Target, Survivin from Lophotrochozoa: MASRGNKQEEFGKEFDMRFIHNRLASYSDWPFGEDCSCTPEKMAKAGFFHCPTENEPDLVKCYVCLKELDGWEPSDDPWLEHKRHSGKCPFLDYCNPDCSKKMTIENFLKLEKERQIILVRKEYSNVLEQVSVYSKQARKQMEVIVNKN

Starting minibinder: GEDLKDIFKFLKKIIRAIIRKDRLKKILRIFKKLLKFLVKEAKENKDKDEALEMLEKATEIIPEILKKIESDDEKFIDDHLRKLKKMKKKVR

Predicted complex (target, then binder):
Amino acid sequence: MASRGNKQEEFGKEFDMRFIHNRLASYSDWPFGEDCSCTPEKMAKAGFFHCPTENEPDLVKCYVCLKELDGWEPSDDPWLEHKRHSGKCPFLDYCNPDCSKKMTIENFLKLEKERQIILVRKEYSNVLEQVSVYSKQARKQMEVIVNKN
Amino acid sequence: GEDLKDIFKFLKKIIRAIIRKDRLKKILRIFKKLLKFLVKEAKENKDKDEALEMLEKATEIIPEILKKIESDDEKFIDDHLRKLKKMKKKVR
């Protein structure tokens, strides 16, 4: 199983992946059958929704920490793989494999706060990366001008 | 009930998206224009040392401004979700 980061665009605002039924419904043509540990039901309970590409038919993403995972094997436990690859994800603190029906309103709001903060941090990280790229380009141009190279 | 929950989801998404995305786009656009201006000033053989110094300051300061704004956005989210919890309009 491999870890990836980046994409957020497959599910617009009309698909609310905070709800486990929506995460479960995202699984279509899932490569593993019911005799495996990584079933769609266990994936959804672990916070993952299915976001496949042509090259990555088993690509999933957590709706909270946005961690992308692929390269699943039949014996992988989705909860344990979530914890191994993104152990600080707030989903793991506020949920357990079987407790989605028992989440209190308080815990739901606390998890939503953490999810929103993660989204904000990702947006600023992307902008800071662009600032770094533009800064490097401008400095390179300026060094040529100042040094007459 | 359910209607109130949907209304709060909608309002939160709109307010947050509009405020944050517009600010970030504007900040990035201004930064790009500043860097282009400084390179142009150096090419025209006006105070090259001053242009380089300003470029160094801008590339140092802008990340710090962005981190401050990020912190303010996180506080905004915390404050607004706390207010919604107090109103108890999210019973579900």

All structures and binding effects described here are computed predictions, not measurements.

## Step 1: Lys32→Ala

Binder Lys32, in helix 1, rests against target Tyr134. Modelling Lys32→Ala suggests much poorer binding, and the starting design remains the parent, the design on which the next swap is made. The variant cannot be placed reliably on the target. The long lysine stem probably covers the aromatic ring in a way that a methyl group cannot.

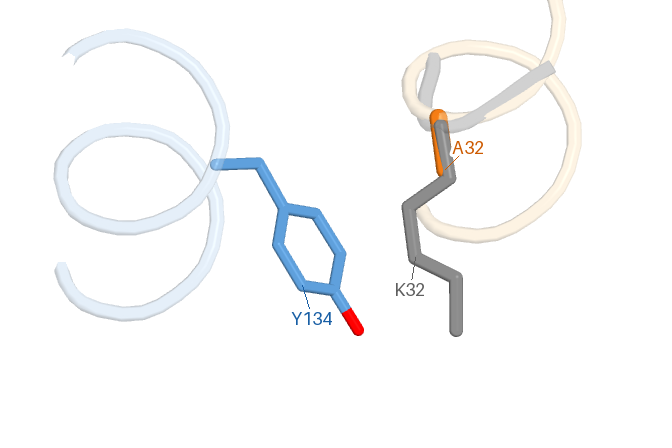
Lys32→Ala beside target Tyr134, with the old side chain gray, the new one orange and target residues blue. Throughout, dashed lines are the polar contacts of just the one model drawn; some don't hold up in repeat predictions, and the text doesn't count them.

## Step 2: Leu24→Arg

Binder Leu24, in helix 1, touches target Tyr124 and Val127. Predicted binding with Leu24→Arg worsens. Arginine keeps both neighbors and forms a salt bridge with target Glu123, but the binder shifts. The ion pair apparently does not repay the cost of bringing a charge onto a hydrophobic patch.

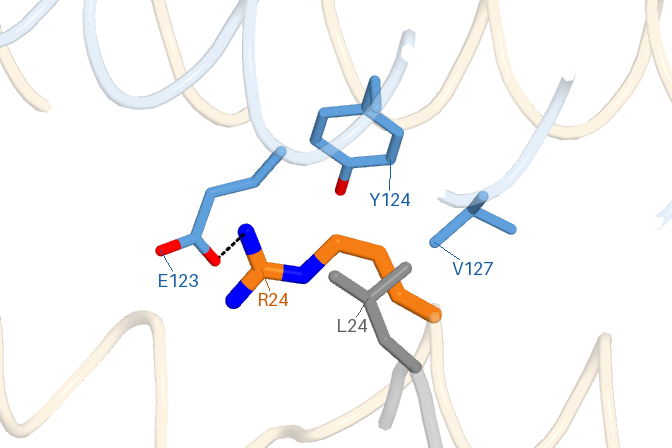
Leu24→Arg with target Glu123, Tyr124 and Val127.

## Step 3: Leu38→Ala

Binder Leu38, in helix 1, only grazes target Met142. For Leu38→Ala, computed binding is up, and the variant becomes the parent. Alanine is equally marginal, but elsewhere binder Phe10 and Ile14 gain target Glu106 and Leu109, while binder Leu28 and Leu52 lose Tyr134 and Met142. Removing bulk may let the early part of helix 1 settle against the target.

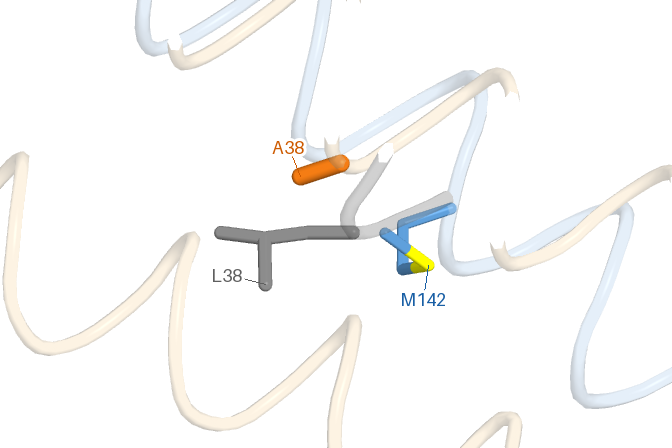
Leu38→Ala near target Met142.

## Step 4: Glu70→Val

Binder Glu70, in helix 2, brushes target Tyr124. With Glu70→Val, the binder is expected to grip the target far worse than the parent does. No dependable bound arrangement emerges. So light a contact hardly explains the loss; valine's poor fit to helices or the missing charge may matter more.

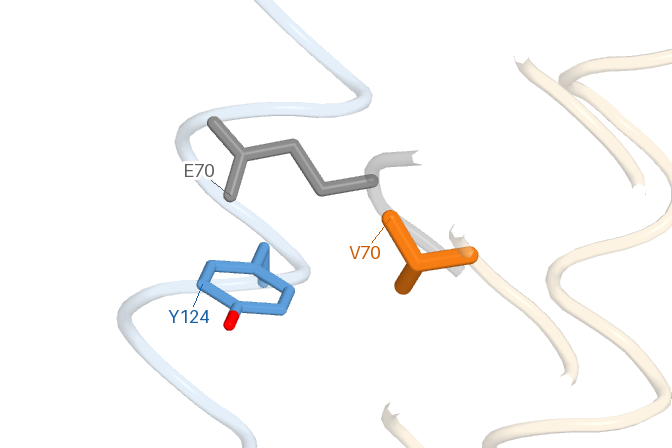
Glu70→Val laid onto the parent's pose, near target Tyr124.

## Step 5: Lys21→Val

Binder Lys21, in helix 1, hydrogen-bonds to target Gln116 and lies against Leu119 and Val120. Built into the parent, Lys21→Val sharply loosens modelled binding. The binder's placement becomes uncertain. Valine presumably lacks both the reach to cover these nonpolar residues and the polar tip that suits their surroundings.

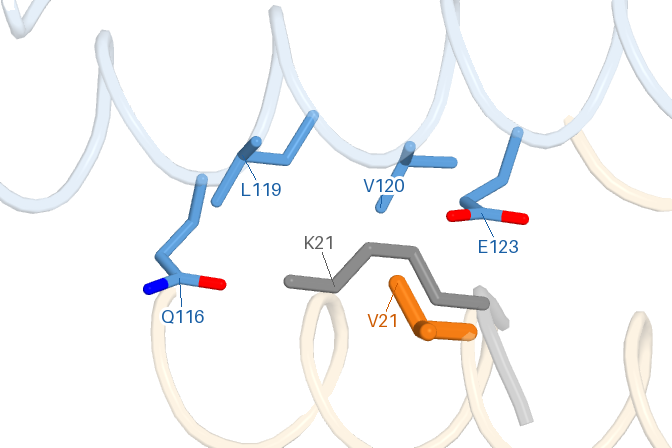
Lys21→Val with target Gln116, Leu119, Val120 and Glu123.

## Step 6: Lys13→Glu

Binder Lys13, in helix 1, sits against target Lys113, bringing positive charges together. The predicted outcome of Lys13→Glu is an improvement, and the swap is carried forward with Ala38. Glutamate keeps the packing and forms a salt bridge with Lys113, although binder Phe10 loses touch with that residue. Turning repulsion into attraction is the likely benefit.

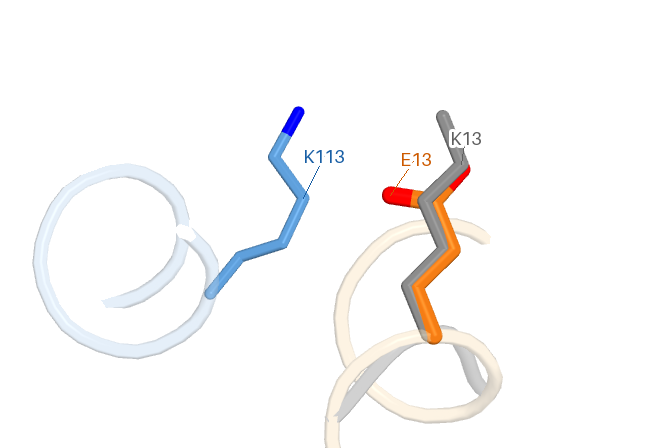
Lys13→Glu beside target Lys113.

## Step 7: Glu70→Ile

In this parent, binder Glu70 has no persistent target contact. Modelling Glu70→Ile suggests far weaker binding, and no trustworthy pose is found. Like valine, isoleucine is uncharged and branches close to the backbone, so the two may disturb helix 2 in the same way.

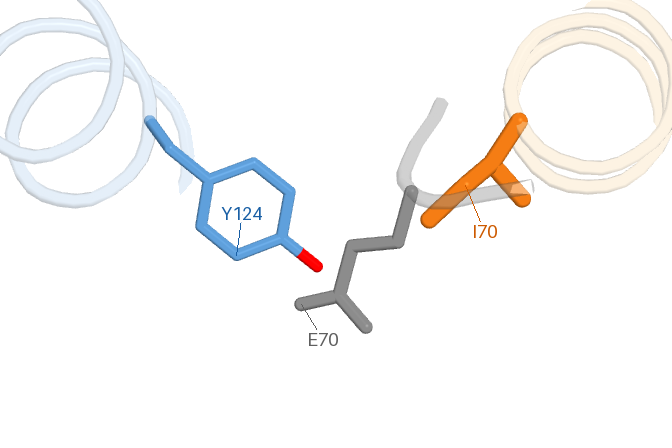
Glu70→Ile laid onto the parent's pose, near target Tyr124.

## Step 8: Phe31→Trp

Binder Phe31, in helix 1, leans on target Val131. Computed binding with Phe31→Trp worsens greatly. Tryptophan retains Val131 and reaches target Tyr134, but binder Ala42 parts from target Ile145. The larger ring may act as a wedge, lifting the end of the helix.

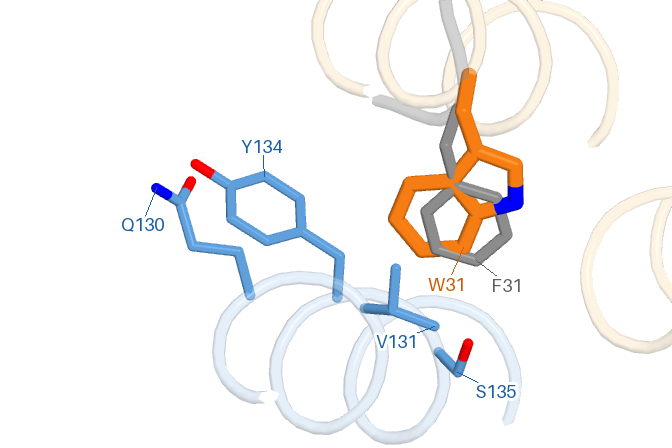
Phe31→Trp among target Gln130, Val131, Tyr134 and Ser135.

## Step 9: Val39→Trp

Binder Val39, late in helix 1, meets target Ala138 and Gln141. For Val39→Trp, predicted binding is down steeply. Tryptophan trades Ala138 for target Ile145, which binder Ala42 and Lys43 both lose, and distant binder Ile14 leaves target Leu109. The site seems too tight for so large a ring.

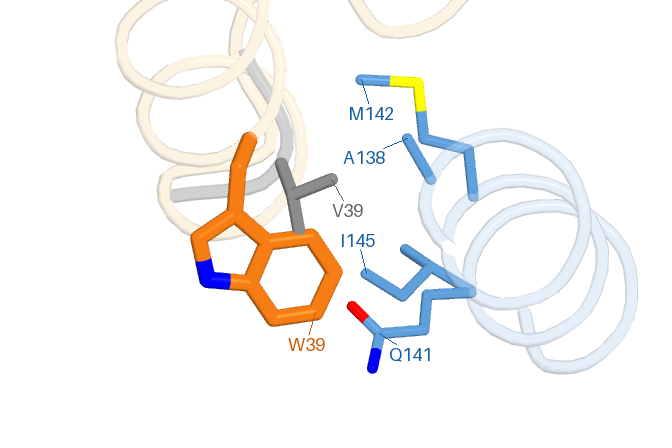
Val39→Trp with target Ala138, Gln141, Met142 and Ile145.

## Step 10: Lys21→Arg

Binder Lys21 now contacts target Leu119 and Val120. With Lys21→Arg, the binder is expected to grip about as well, and the parent stays. Arginine keeps these contacts, touches target Glu123 and hydrogen-bonds to Gln116. Either long, positively charged side chain appears sufficient here.

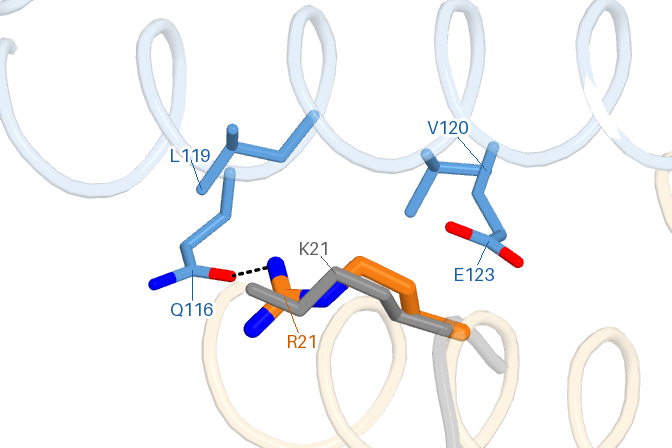
Lys21→Arg with target Gln116, Leu119, Val120 and Glu123.

## Step 11: His80→Leu

Binder His80, in helix 3, makes no lasting contact with the target. Introduced into the parent, His80→Leu loosens predicted binding. Leucine also stays off the target, while binder Glu70 comes to rest on target Tyr124. These contacts do not explain the decline.

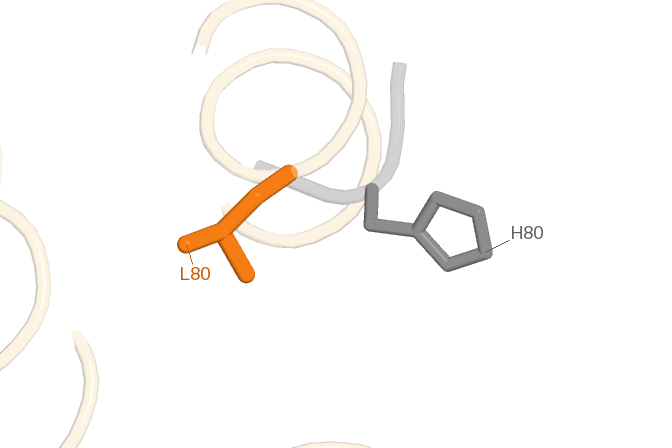
His80→Leu, with the parent laid onto the new pose and no target residue close enough to draw.

## Step 12: Ala17→Leu

Binder Ala17, in helix 1, touches target Gln116. The computed outcome of Ala17→Leu is better binding, and the swap joins Glu13 and Ala38 in the parent. Leucine keeps Gln116 and extends to target Ile117 and Val120, probably filling hydrophobic space that alanine leaves open. Farther along, binder Val39 and Lys48 gain target Met142, and the backbones of binder Lys46 and target Lys148 form a hydrogen bond. Binder Ala42 loses its packing against target Met142 and Ile145, as does binder Leu28 against Val127.

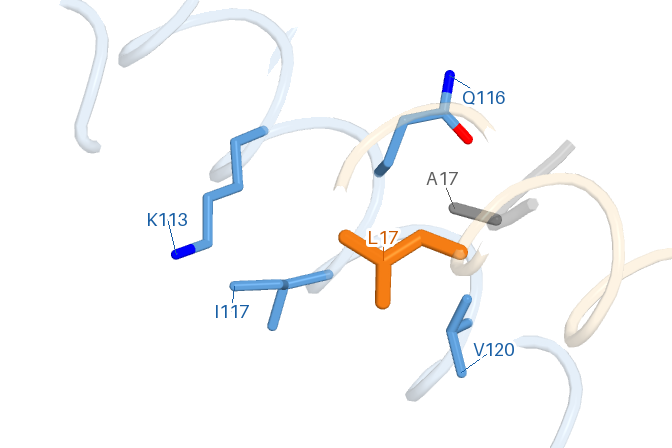
Ala17→Leu among target Lys113, Gln116, Ile117 and Val120.

## Step 13: Ala42→Val

Binder Ala42, near the end of helix 1, now just skims target Ile145. Modelling Ala42→Val suggests poorer binding. Valine engages target Met142 and Ile145, but binder Lys48 trades Met142 for Val146, and the backbone hydrogen bonds to target Asn147 and Lys148 disappear. The added bulk may pry this end of the interface apart.

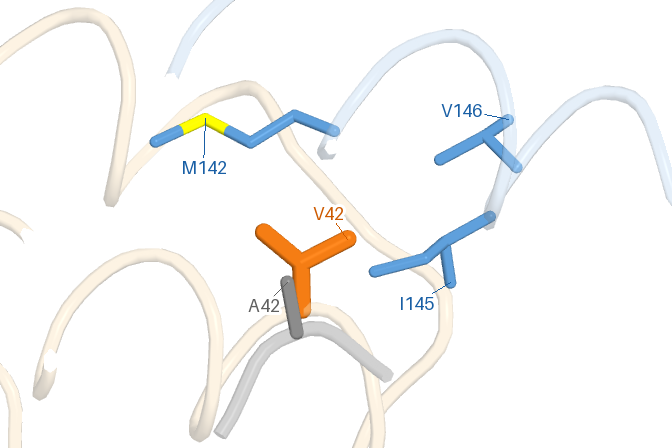
Ala42→Val with target Met142, Ile145 and Val146.

## Step 14: Lys21→Arg

With Leu17 in place, binder Lys21 lies against target Leu119 and Glu123. Predicted binding with Lys21→Arg holds, and lysine is retained. Arginine touches the same residues, again suggesting that the two are interchangeable here.

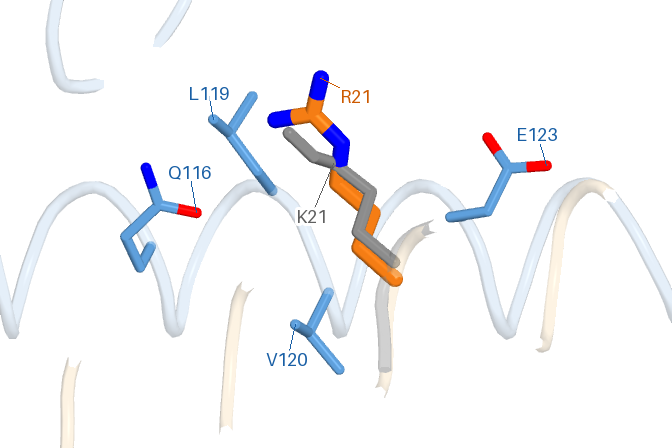
Lys21→Arg near target Gln116, Leu119, Val120 and Glu123.

## Step 15: Glu70→Val

Binder Glu70 has no regular target partner in the current parent. For Glu70→Val, computed binding is far down. Valine reaches target Tyr124 and Leu128, but in a shifted pose where, despite some gains elsewhere, binder Arg20, Leu24 and Val39 lose target Val120, Val127 and Met142, respectively. Together with steps 4 and 7, this suggests that a branched nonpolar residue here unsettles the binding arrangement.

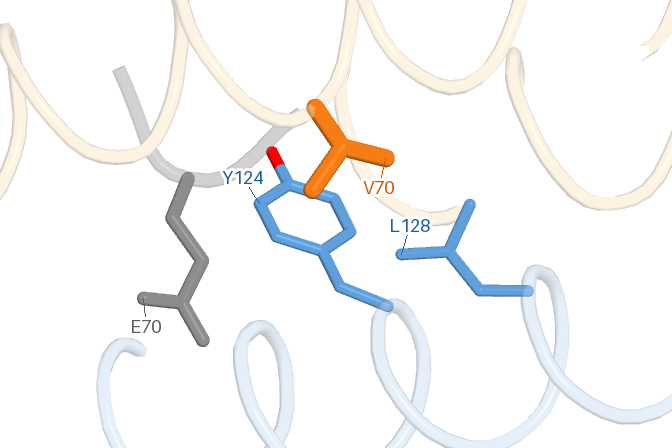
Glu70→Val with target Tyr124 and Leu128, the parent laid onto the new pose.

## Step 16: Glu64→Arg

Binder Glu64, in helix 2, does not consistently touch the target. The predicted outcome of Glu64→Arg is a decline in binding. Arginine finds no partner either, yet the binder moves, gaining contacts at target Tyr124 and Met142 while binder Phe10 loses Glu106 and Lys110, and binder Leu11 loses Leu109. The charge reversal may act indirectly, through the binder's own helices.

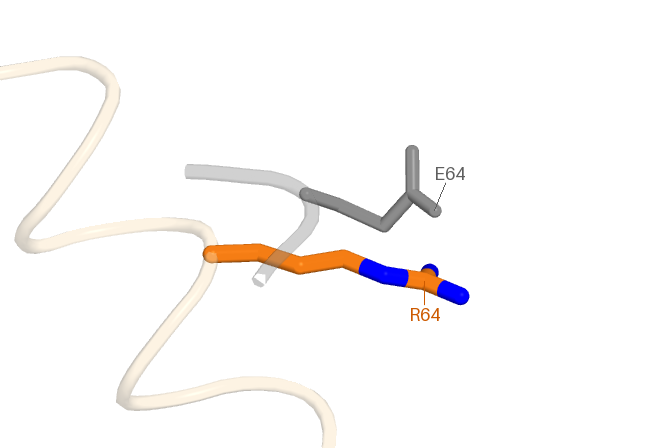
Glu64→Arg, with no target residue close enough to draw.

## What the predictions favor

The best design carries Lys13→Glu/Ala17→Leu/Leu38→Ala and is predicted to bind far better than the start, with a confidently modelled interface.

Final sequence: GEDLKDIFKFLKEIIRLIIRKDRLKKILRIFKKLLKFAVKEAKENKDKDEALEMLEKATEIIPEILKKIESDDEKFIDDHLRKLKKMKKKVR

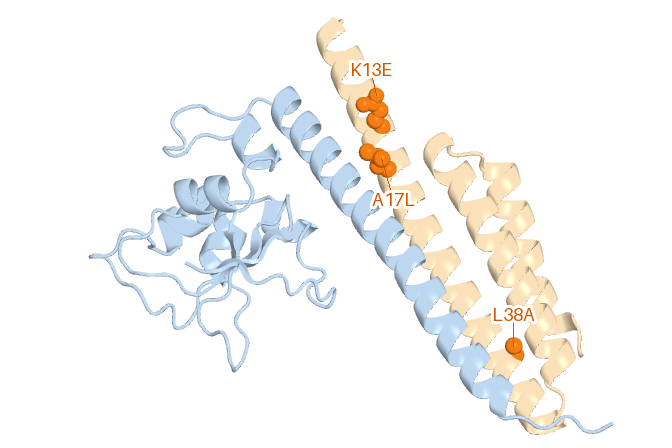
The final complex, with the target pale blue, the binder pale orange and the swapped side chains as orange spheres.

The predictions favor a mostly nonpolar stripe laid along the target's long helix. Binder Ile7, Phe10, Leu11 and Ile14 gather around target Leu109, binder Leu24 and Leu66 cover Tyr124 and Val127, and binder Val39, Lys48, Ala51 and Leu52 surround Met142. Backbone hydrogen bonds secure the target loop beyond.

Among the binder positions tested, the preferences are an acid at 13 opposite target Lys113, leucine at 17 and 24, lysine or arginine at 21, and a long lysine at 32 against target Tyr134. Alanine suits 38 and 42.

The predictions disfavor tryptophan at binder positions 31 and 39, arginine at 24, and short side chains at 21 and 32. They also favor keeping binder Glu64, Glu70 and His80 over the replacements tried, even though these residues make little direct contact with the target.